A binder that docks at the edge of a β-sheet has to solve several chemical problems at once. It must pair with exposed backbone groups, cover the hydrophobic side chains beside them, and offer partners to the charges it shields from water. The site studied here, on a CdiI immunity protein domain-containing protein from Actinomycetes, posed all of these problems to a 78-residue minibinder. Every structure was computed rather than measured, as was every verdict on whether an edit strengthened binding, weakened it or left it alone.

Target sequence: MTGVPGPVARDGGELDGFRIGYLPSDVGDLVSDFASEWEGVTFATRVWERQVEDGHRVDLRVHVLRGDRLGTLAELRDFLAEYHERDPADWALSDFQHVEGPGLIGAVEAFWLFATGVAVNVLTGPEA

Starting binder sequence: GYYEYQLELLDSPYDEFAVVEVDWEPGDGGYDDYDVRINIFRREGDEDRLKMTIPFNTRAPEEELEDKVRRIIRYALQ

Folding the sequences together gives this model.
Amino acid sequence: MTGVPGPVARDGGELDGFRIGYLPSDVGDLVSDFASEWEGVTFATRVWERQVEDGHRVDLRVHVLRGDRLGTLAELRDFLAEYHERDPADWALSDFQHVEGPGLIGAVEAFWLFATGVAVNVLTGPEA
Amino acid sequence: GYYEYQLELLDSPYDEFAVVEVDWEPGDGGYDDYDVRINIFRREGDEDRLKMTIPFNTRAPEEELEDKVRRIIRYALQ
Repeated sequence: MTGVPGPVARDGGELDGFRIGYLPSDVGDLVSDFASEWEGVTFATRVWERQVEDGHRVDLRVHVLRGDRLGTLAELRDFLAEYHERDPADWALSDFQHVEGPGLIGAVEAFWLFATGVAVNVLTGPEA
Repeated sequence: GYYEYQLELLDSPYDEFAVVEVDWEPGDGGYDDYDVRINIFRREGDEDRLKMTIPFNTRAPEEELEDKVRRIIRYALQ
């Protein structure tokens, strides 16, 4: 597991079998992990927060999703539209190819299908 | 120890509440070890339907646990 020499980029550790190999430089250092299950899909979630004057702000959220209904990128998109309560007709997403699989990317989020039934979803905090 | 409590989810656009089950043990330095299970329900007609279960563990001061529970609920429901 120690094969990346040079300046150590911030890494986010492992989450449910996936290495989070890069964190943006200004992501907060308060980490919360939890699991959940919704509509036949299990989630392993890590949230990076920072404490602000009257609470906490989320800088980054990563989900590893597992479930048989996540068979294609379109099925993943439809599931995530339902989960995040997005209107699929108005959800501004572009195709991109992640090294781990086909995906979609938008202004504050990306997701990709690693394998049939296994996906990753990354969200950044709200853009100002 | 063990206790449970209920939270109304007033920020939800649905009629939802959480039942929070807490198992805990004393820890060091004013911090305790918590094993938490959150069950989210939606009221629909005469029935409460289980929407989601959220287990997690944390080490925290007692007075900070409910705020962390509320944050985790918010994050899981987004």

The binder approached mainly through its fourth strand and first helix. On the strand, Pro55 made a backbone hydrogen bond with target Ala35, while Lys51 and Met52 lay against target Trp38. Binder residues Ile54, Phe56, Ile72, Tyr75 and Ala76 gathered around target Phe34. From the helix, Arg71 and Tyr75 both engaged target Glu49.

Each design was compared with the parent sequence, meaning the best one found up to that point.

## Design 1: R71Y

The helix edit R71Y was predicted to diminish binding severely. In the parent sequence, Arg71 formed a salt bridge with target Glu49 and rested against target His56. With tyrosine there, the binder could not be placed on the target with confidence. Tyrosine can hydrogen bond, but it has neither the positive charge nor the flexibility of arginine, and it was probably a poor partner for the glutamate. The edit was dropped.

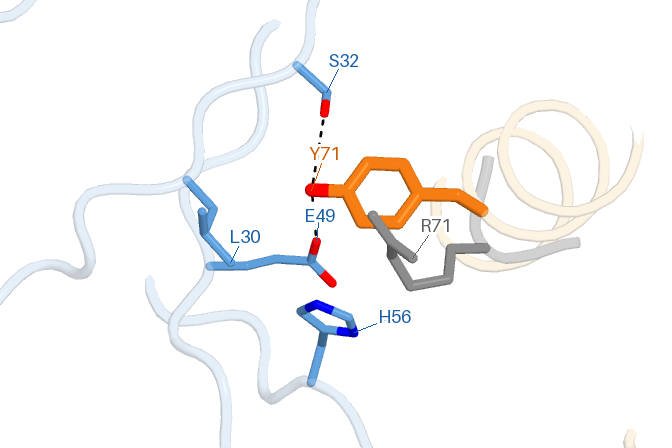
R71Y is shown with the old side chain in gray, the new one in orange, and target Leu30, Ser32, Glu49 and His56 in blue. Only one of the repeated predictions is pictured each time, with dashes for its possible hydrogen bonds; the discussion ignores those that don't recur across predictions.

## Design 2: R71K

With R71K, computed binding again went far down. Lysine kept the positive charge, yet no reliable bound structure emerged. Charge alone therefore seemed insufficient in this setting. Arginine's flat guanidinium group can donate several hydrogen bonds and lie against a ring, which may have suited the target's Glu49 and His56 better than a compact amine did. Arg71 stayed.

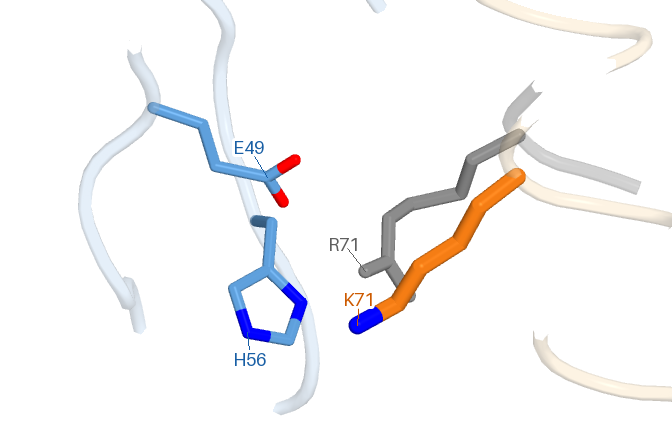
The R71K edit is shown beside target Glu49 and His56.

## Design 3: K51R

K51R, on the fourth strand, was predicted to impair binding. Lys51 had lain against target Trp38, whereas arginine lost that contact and only grazed target Glu37. Since the charge was unchanged, the cost plausibly came from how the bulkier tip fitted beside the tryptophan. The parent sequence was retained.

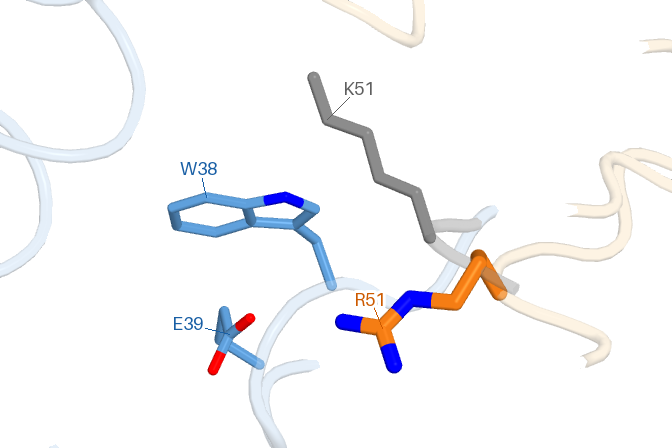
K51R appears with target Trp38 and Glu39.

## Design 4: K51V and I54T

Together, the strand edits K51V and I54T were predicted to improve binding. Val51 only brushed target Glu37 and Trp38, and Thr54 kept the contact that isoleucine had made with target Phe34. The new interaction arose between the edited positions, where binder Thr53 gained a backbone hydrogen bond with target Glu37.

Valine and threonine are β-branched and favor extended strands, so the pair may have helped the two backbones line up. This design could not separate their contributions. Both edits entered the parent sequence.

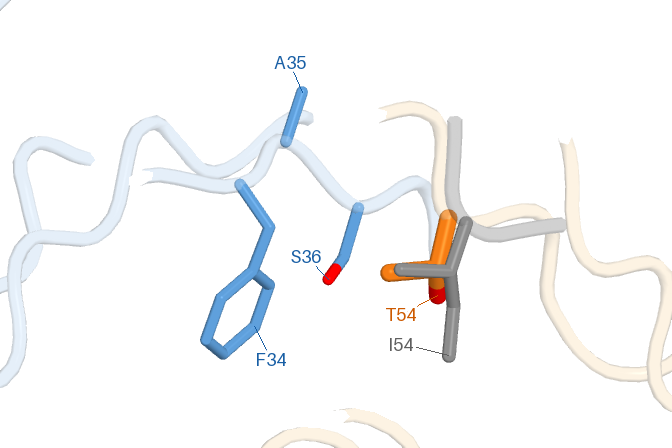
I54T is shown next to target Phe34, Ala35 and Ser36.

## Design 5: A76E

Computed binding went down steeply with A76E, near the end of the helix. Ala76 had sat against target Phe34, with its backbone hydrogen bonded to target Tyr83. The variant gave no dependable model of the complex. A likely reason was that glutamate brought both extra length and a charge into an aromatic neighborhood, where a carboxylate would pay heavily for shedding water. The edit was discarded.

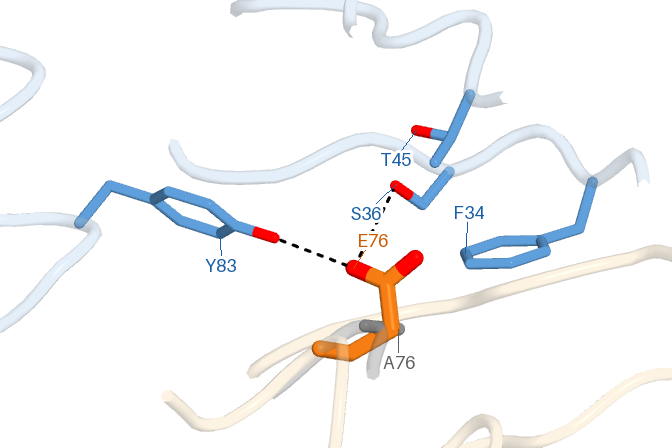
A76E is drawn among target Phe34, Ser36, Thr45 and Tyr83.

## Design 6: K68T and Q78W

Combining K68T in the helix with Q78W at the binder's C-terminus was predicted to impair binding greatly. Lys68 had only skimmed target Ser32, but in the current parent sequence Gln78 hydrogen bonded to target Arg61 and, through its backbone, to target His84. The edited binder had no well-defined placement. Tryptophan lacks the amide oxygen that can accept a hydrogen bond from arginine, and threonine is a weak helix former, so either edit could have been responsible. Neither was kept.

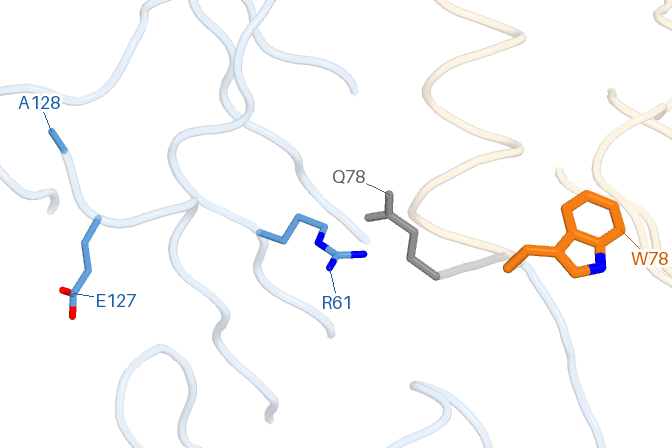
Q78W is shown with target Arg61, Glu127 and Ala128.

## Design 7: K68I

The single helix edit K68I sent computed binding far down. The bound arrangement became uncertain, which the faint contact between Lys68 and target Ser32 did not explain. Both replacements tried here were uncharged and β-branched, so an effect on the binder's own helix or charge balance was possible. Lys68 remained.

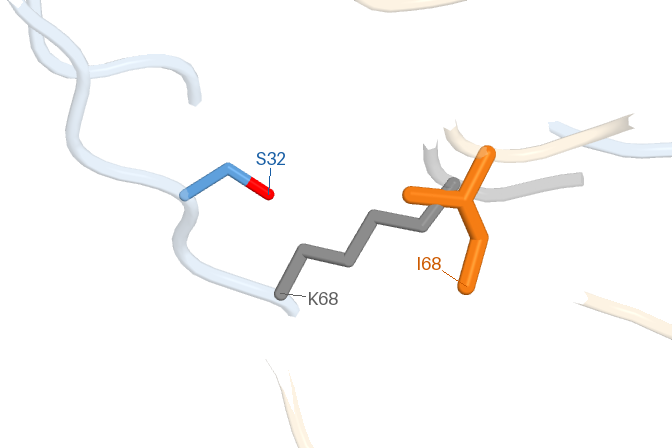
The K68I edit appears near target Ser32.

## Design 8: T54F and Q78S

T54F on the strand and Q78S at the terminus were predicted to diminish binding sharply. Thr54 had touched target Phe34, and Gln78 had linked target Arg61 and His84, but the variant could not be docked convincingly. Phenylalanine might have crowded the cluster around Phe34, while serine might have been too short to reach Arg61. The two effects could not be told apart, and both edits were left behind.

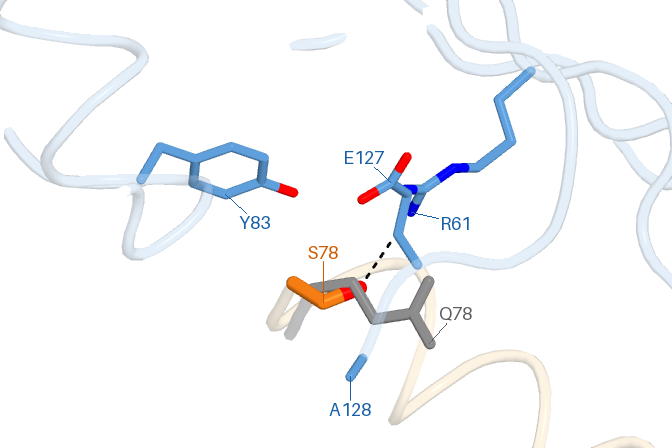
Q78S is pictured with target Arg61, Tyr83, Glu127 and Ala128.

## Design 9: Y14R, M52V and R71A

Y14R in a loop, M52V on the strand and R71A in the helix brought a large fall in computed binding. Tyr14 had made only slight contact with target Glu85, whereas Met52 had covered target Ser36 and Trp38, and Arg71 had paired with target Glu49. No trustworthy complex was obtained. Given the earlier single edits at position 71, removing the arginine was a reasonable suspect, although the other edits could have added to the loss. The parent sequence stood.

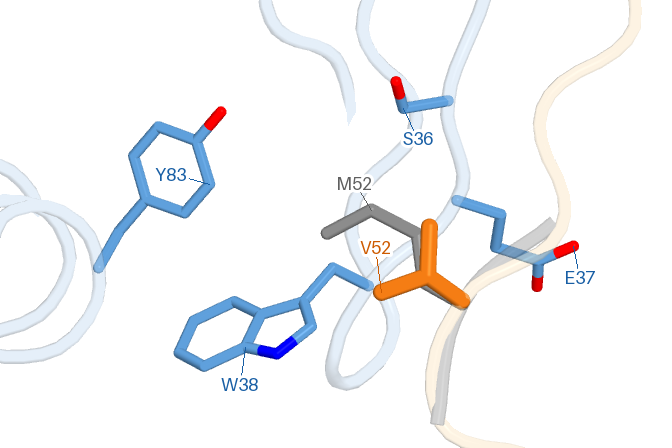
M52V is shown near target Ser36, Glu37, Trp38 and Tyr83, with the variant laid onto the earlier design's pose.

## Design 10: M52F and D67G

The strand edit M52F, paired with the helix edit D67G, was predicted to impair binding severely. Met52 had fitted against target Ser36 and Trp38, while Asp67 had scarcely reached target His56. The new contacts could not be read, because the binder's position was unresolved. A rigid ring may not have fitted where flexible methionine did, and glycine tends to loosen helices. Neither edit went forward.

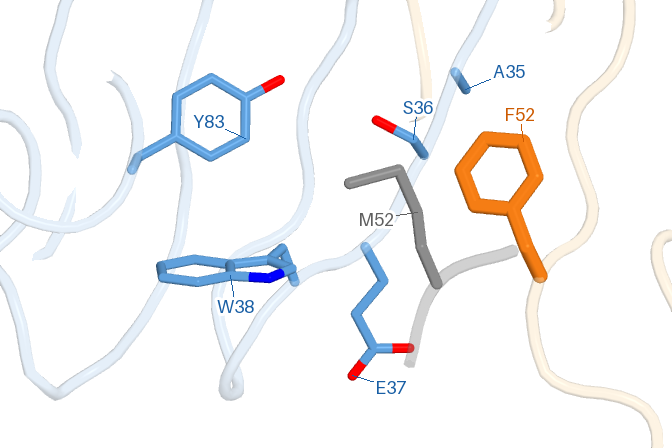
M52F is drawn alongside target Ala35, Ser36, Glu37, Trp38 and Tyr83.

## Design 11: Y75N

Computed binding went far down with the helix edit Y75N. Tyr75 had nestled against target Phe34, Val47, Glu49 and Val58, hydrogen bonding to Glu49 and, through its backbone, to target Arg61. Asparagine made no consistent contact, and the binder adopted a different pose. A small polar amide apparently could not replace a ring that covered a hydrophobic patch while holding a hydroxyl out to a nearby charge. Tyr75 was retained.

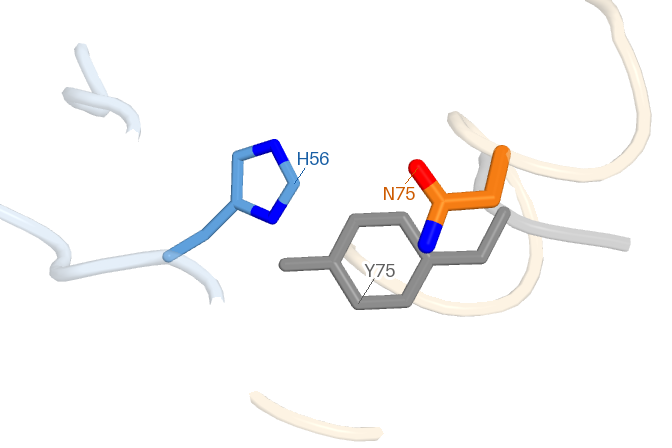
Y75N is shown with target His56, with the old binder laid onto the new pose.

## Design 12: P55V, I72V and A76I

P55V on the strand, with I72V and A76I in the helix, was predicted to boost binding. Val55 preserved the backbone hydrogen bond with target Ala35. Val72 and Ile76 both still met target Phe34, and the backbone bond from position 76 to target Tyr83 survived. Nearby, binder Thr54 gained a hydrogen bond to target Ser36, while Met52 lost its contact with that serine.

Valine suits a β-strand better than proline does, and the helix edits redistributed bulk around Phe34. Either change might have seated the strand better, so no single edit could take the credit. All three were carried into the parent sequence.

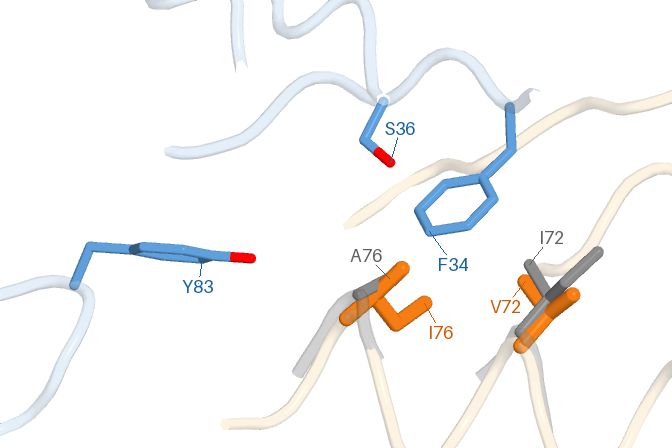
A76I and I72V are shown with target Phe34, Ser36 and Tyr83.

## Design 13: Y14F, V51M and M52G

With Y14F in the loop and V51M and M52G on the strand, computed binding went down heavily. Two positions actually made closer contact than before, Phe14 with target Glu85 and Met51 with target Trp38. However, Met52 had been lying against target Trp38 and Tyr83, and glycine only grazed target Glu37 and Trp38. Losing that side chain and making the strand more flexible probably outweighed the added contacts, though M52G was not tested alone. The edits were dropped.

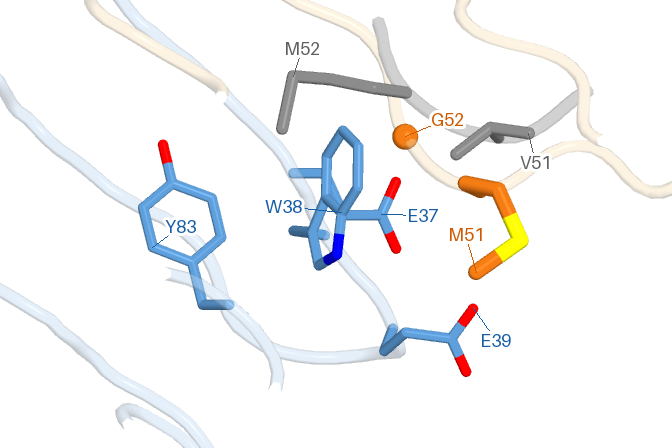
V51M and M52G appear beside target Glu37, Trp38, Glu39 and Tyr83.

## Design 14: T53G, V55S and I76L

T53G and V55S on the strand, together with I76L in the helix, were predicted to diminish binding greatly. Thr53 and Val55 had supplied the backbone pairing with target Glu37 and Ala35, and Ile76 had contacted target Phe34 and Tyr83. The variant yielded no credible bound structure. Glycine and serine can form the same backbone bonds, but they hold a strand less firmly than β-branched residues, which may have undone the pairing. Leucine's part was unknown, and the parent sequence was unchanged.

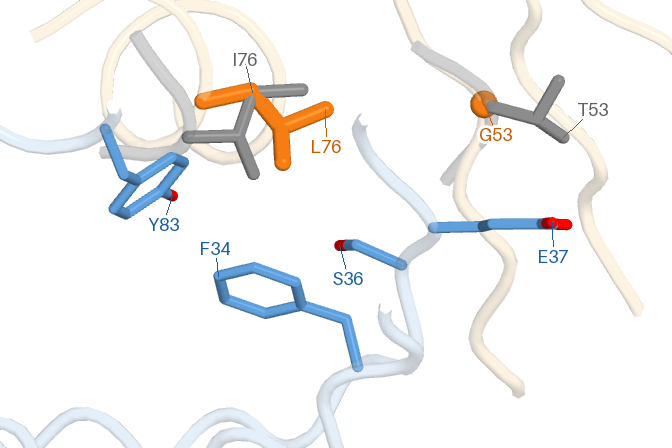
I76L and T53G are drawn with target Phe34, Ser36, Glu37 and Tyr83.

## Design 15: T54I

T54I, which restored the starting residue on the strand, was predicted to impair binding. Isoleucine touched target Phe34 and Ser36 but could not reproduce threonine's hydrogen bond to the serine. Because both residues are β-branched, this single edit suggested that threonine's hydroxyl or smaller size mattered at the boundary between an aromatic and a polar side chain. Thr54 stayed.

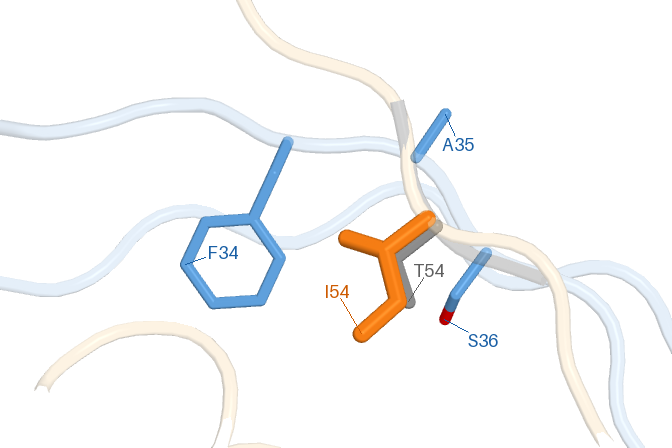
T54I is pictured against target Phe34, Ala35 and Ser36.

## Design 16: R71K, Y75F and Q78D

Computed binding went down when the helix edits R71K and Y75F were combined with terminal Q78D. Lys71 kept the salt bridge to target Glu49 but lost target His56. Phe75 preserved the ring's packing but lost the hydrogen bonds to target Glu49 and Arg61. Asp78 made no lasting contact, where Gln78 had been reaching target His84, Glu127 and Ala128. Binder Ile76 also lost its backbone bond to target Tyr83.

The thinner polar network was a plausible cause, although the contacts did not explain why this design suffered less than R71K alone had in an earlier parent sequence. None of the edits was kept.

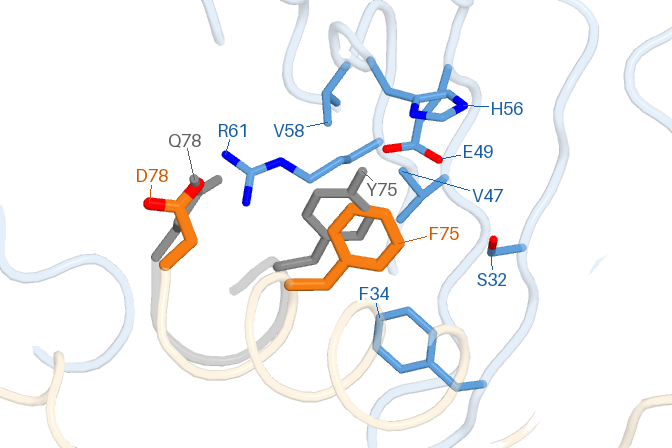
Y75F and Q78D are shown with target residues including Phe34, Val47, Glu49, Val58 and Arg61.

## Design 17: I76A

I76A, a return to the starting residue in the helix, was predicted to improve binding. Alanine kept both the contact with target Phe34 and the backbone bond to target Tyr83, and binder Met52 regained its contact with target Ser36. The smaller side chain probably left its neighbors more room to settle.

This implied that the gain in design 12 had come from P55V, I72V or both, and it showed how a favorable group of edits can conceal an unfavorable member. Ala76 joined the parent sequence.

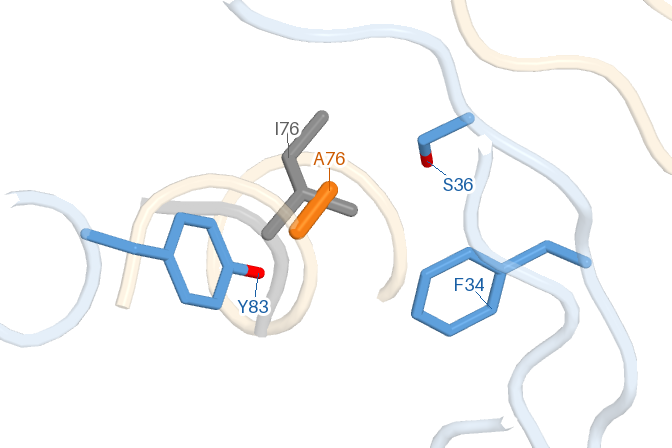
I76A appears among target Phe34, Ser36 and Tyr83.

## Design 18: M52N

The strand edit M52N was predicted to diminish binding. Where methionine had rested against target Ser36 and Trp38, asparagine made only glancing contact with these and target Glu37. Binder Gln78 also lost its hydrogen bond to target Arg61. Asparagine was probably too short and polar to cover the tryptophan, and Met52 was retained.

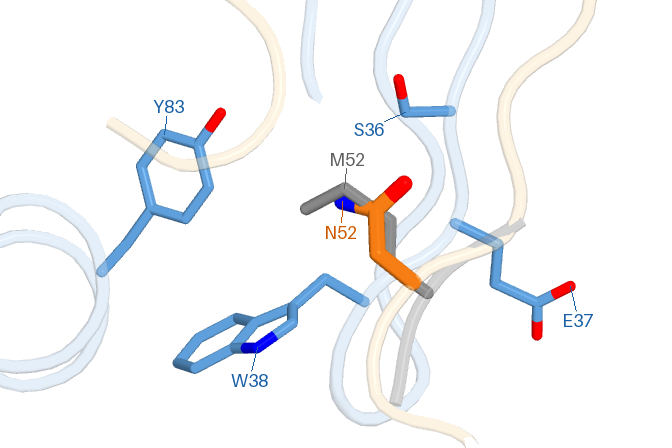
M52N is shown beside target Ser36, Glu37, Trp38 and Tyr83.

## The resulting binder

Design 17 was the best overall, with computed binding far above that of the starting binder. Its net edits were K51V, I54T, P55V and I72V, and its interface was modelled with confidence.

Final binder sequence: GYYEYQLELLDSPYDEFAVVEVDWEPGDGGYDDYDVRINIFRREGDEDRLVMTTVFNTRAPEEELEDKVRRVIRYALQ

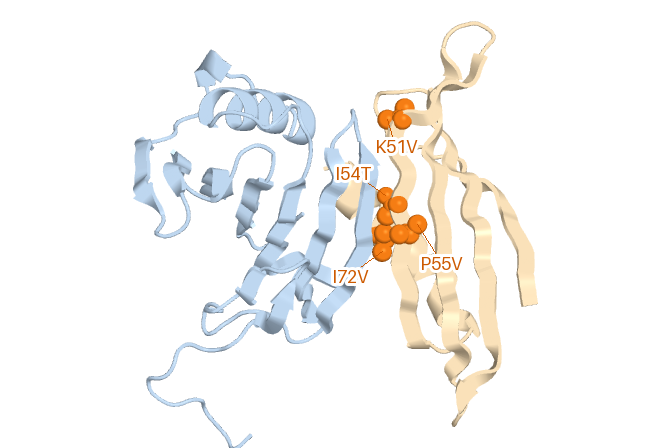
The whole final complex is shown with the target in pale blue, the binder in pale orange, and the side chains that differ from the start as orange spheres.

## What this target wanted from a binder

The predictions favored a binder strand paired with the backbone of target Ala35 and Glu37, with β-branched residues at binder positions 51, 53, 54 and 55. Threonine suited position 54, where it could both touch target Phe34 and hydrogen bond to target Ser36. At position 52 they favored long, flexible, nonpolar methionine against target Trp38.

Around target Phe34, the preferred arrangement combined aromatic Phe56 and Tyr75 with compact Val72 and Ala76. Tyr75 also covered target Val47 and Val58, and it shared target Glu49 with Arg71, whose guanidinium was favored over every alternative tried. A neutral, polar Gln78 completed the interface at target Arg61 and His84.

The predictions argued against replacing binder Arg71 or Tyr75, shortening Met52, adding charge or bulk at position 76, and placing arginine at 51 or isoleucine at 68. Designs that put glycine into the strand or helix also fared poorly, though always alongside other edits. Overall, the predictions favored a well-paired strand and modestly sized packing residues, with the surrounding polar contacts left intact.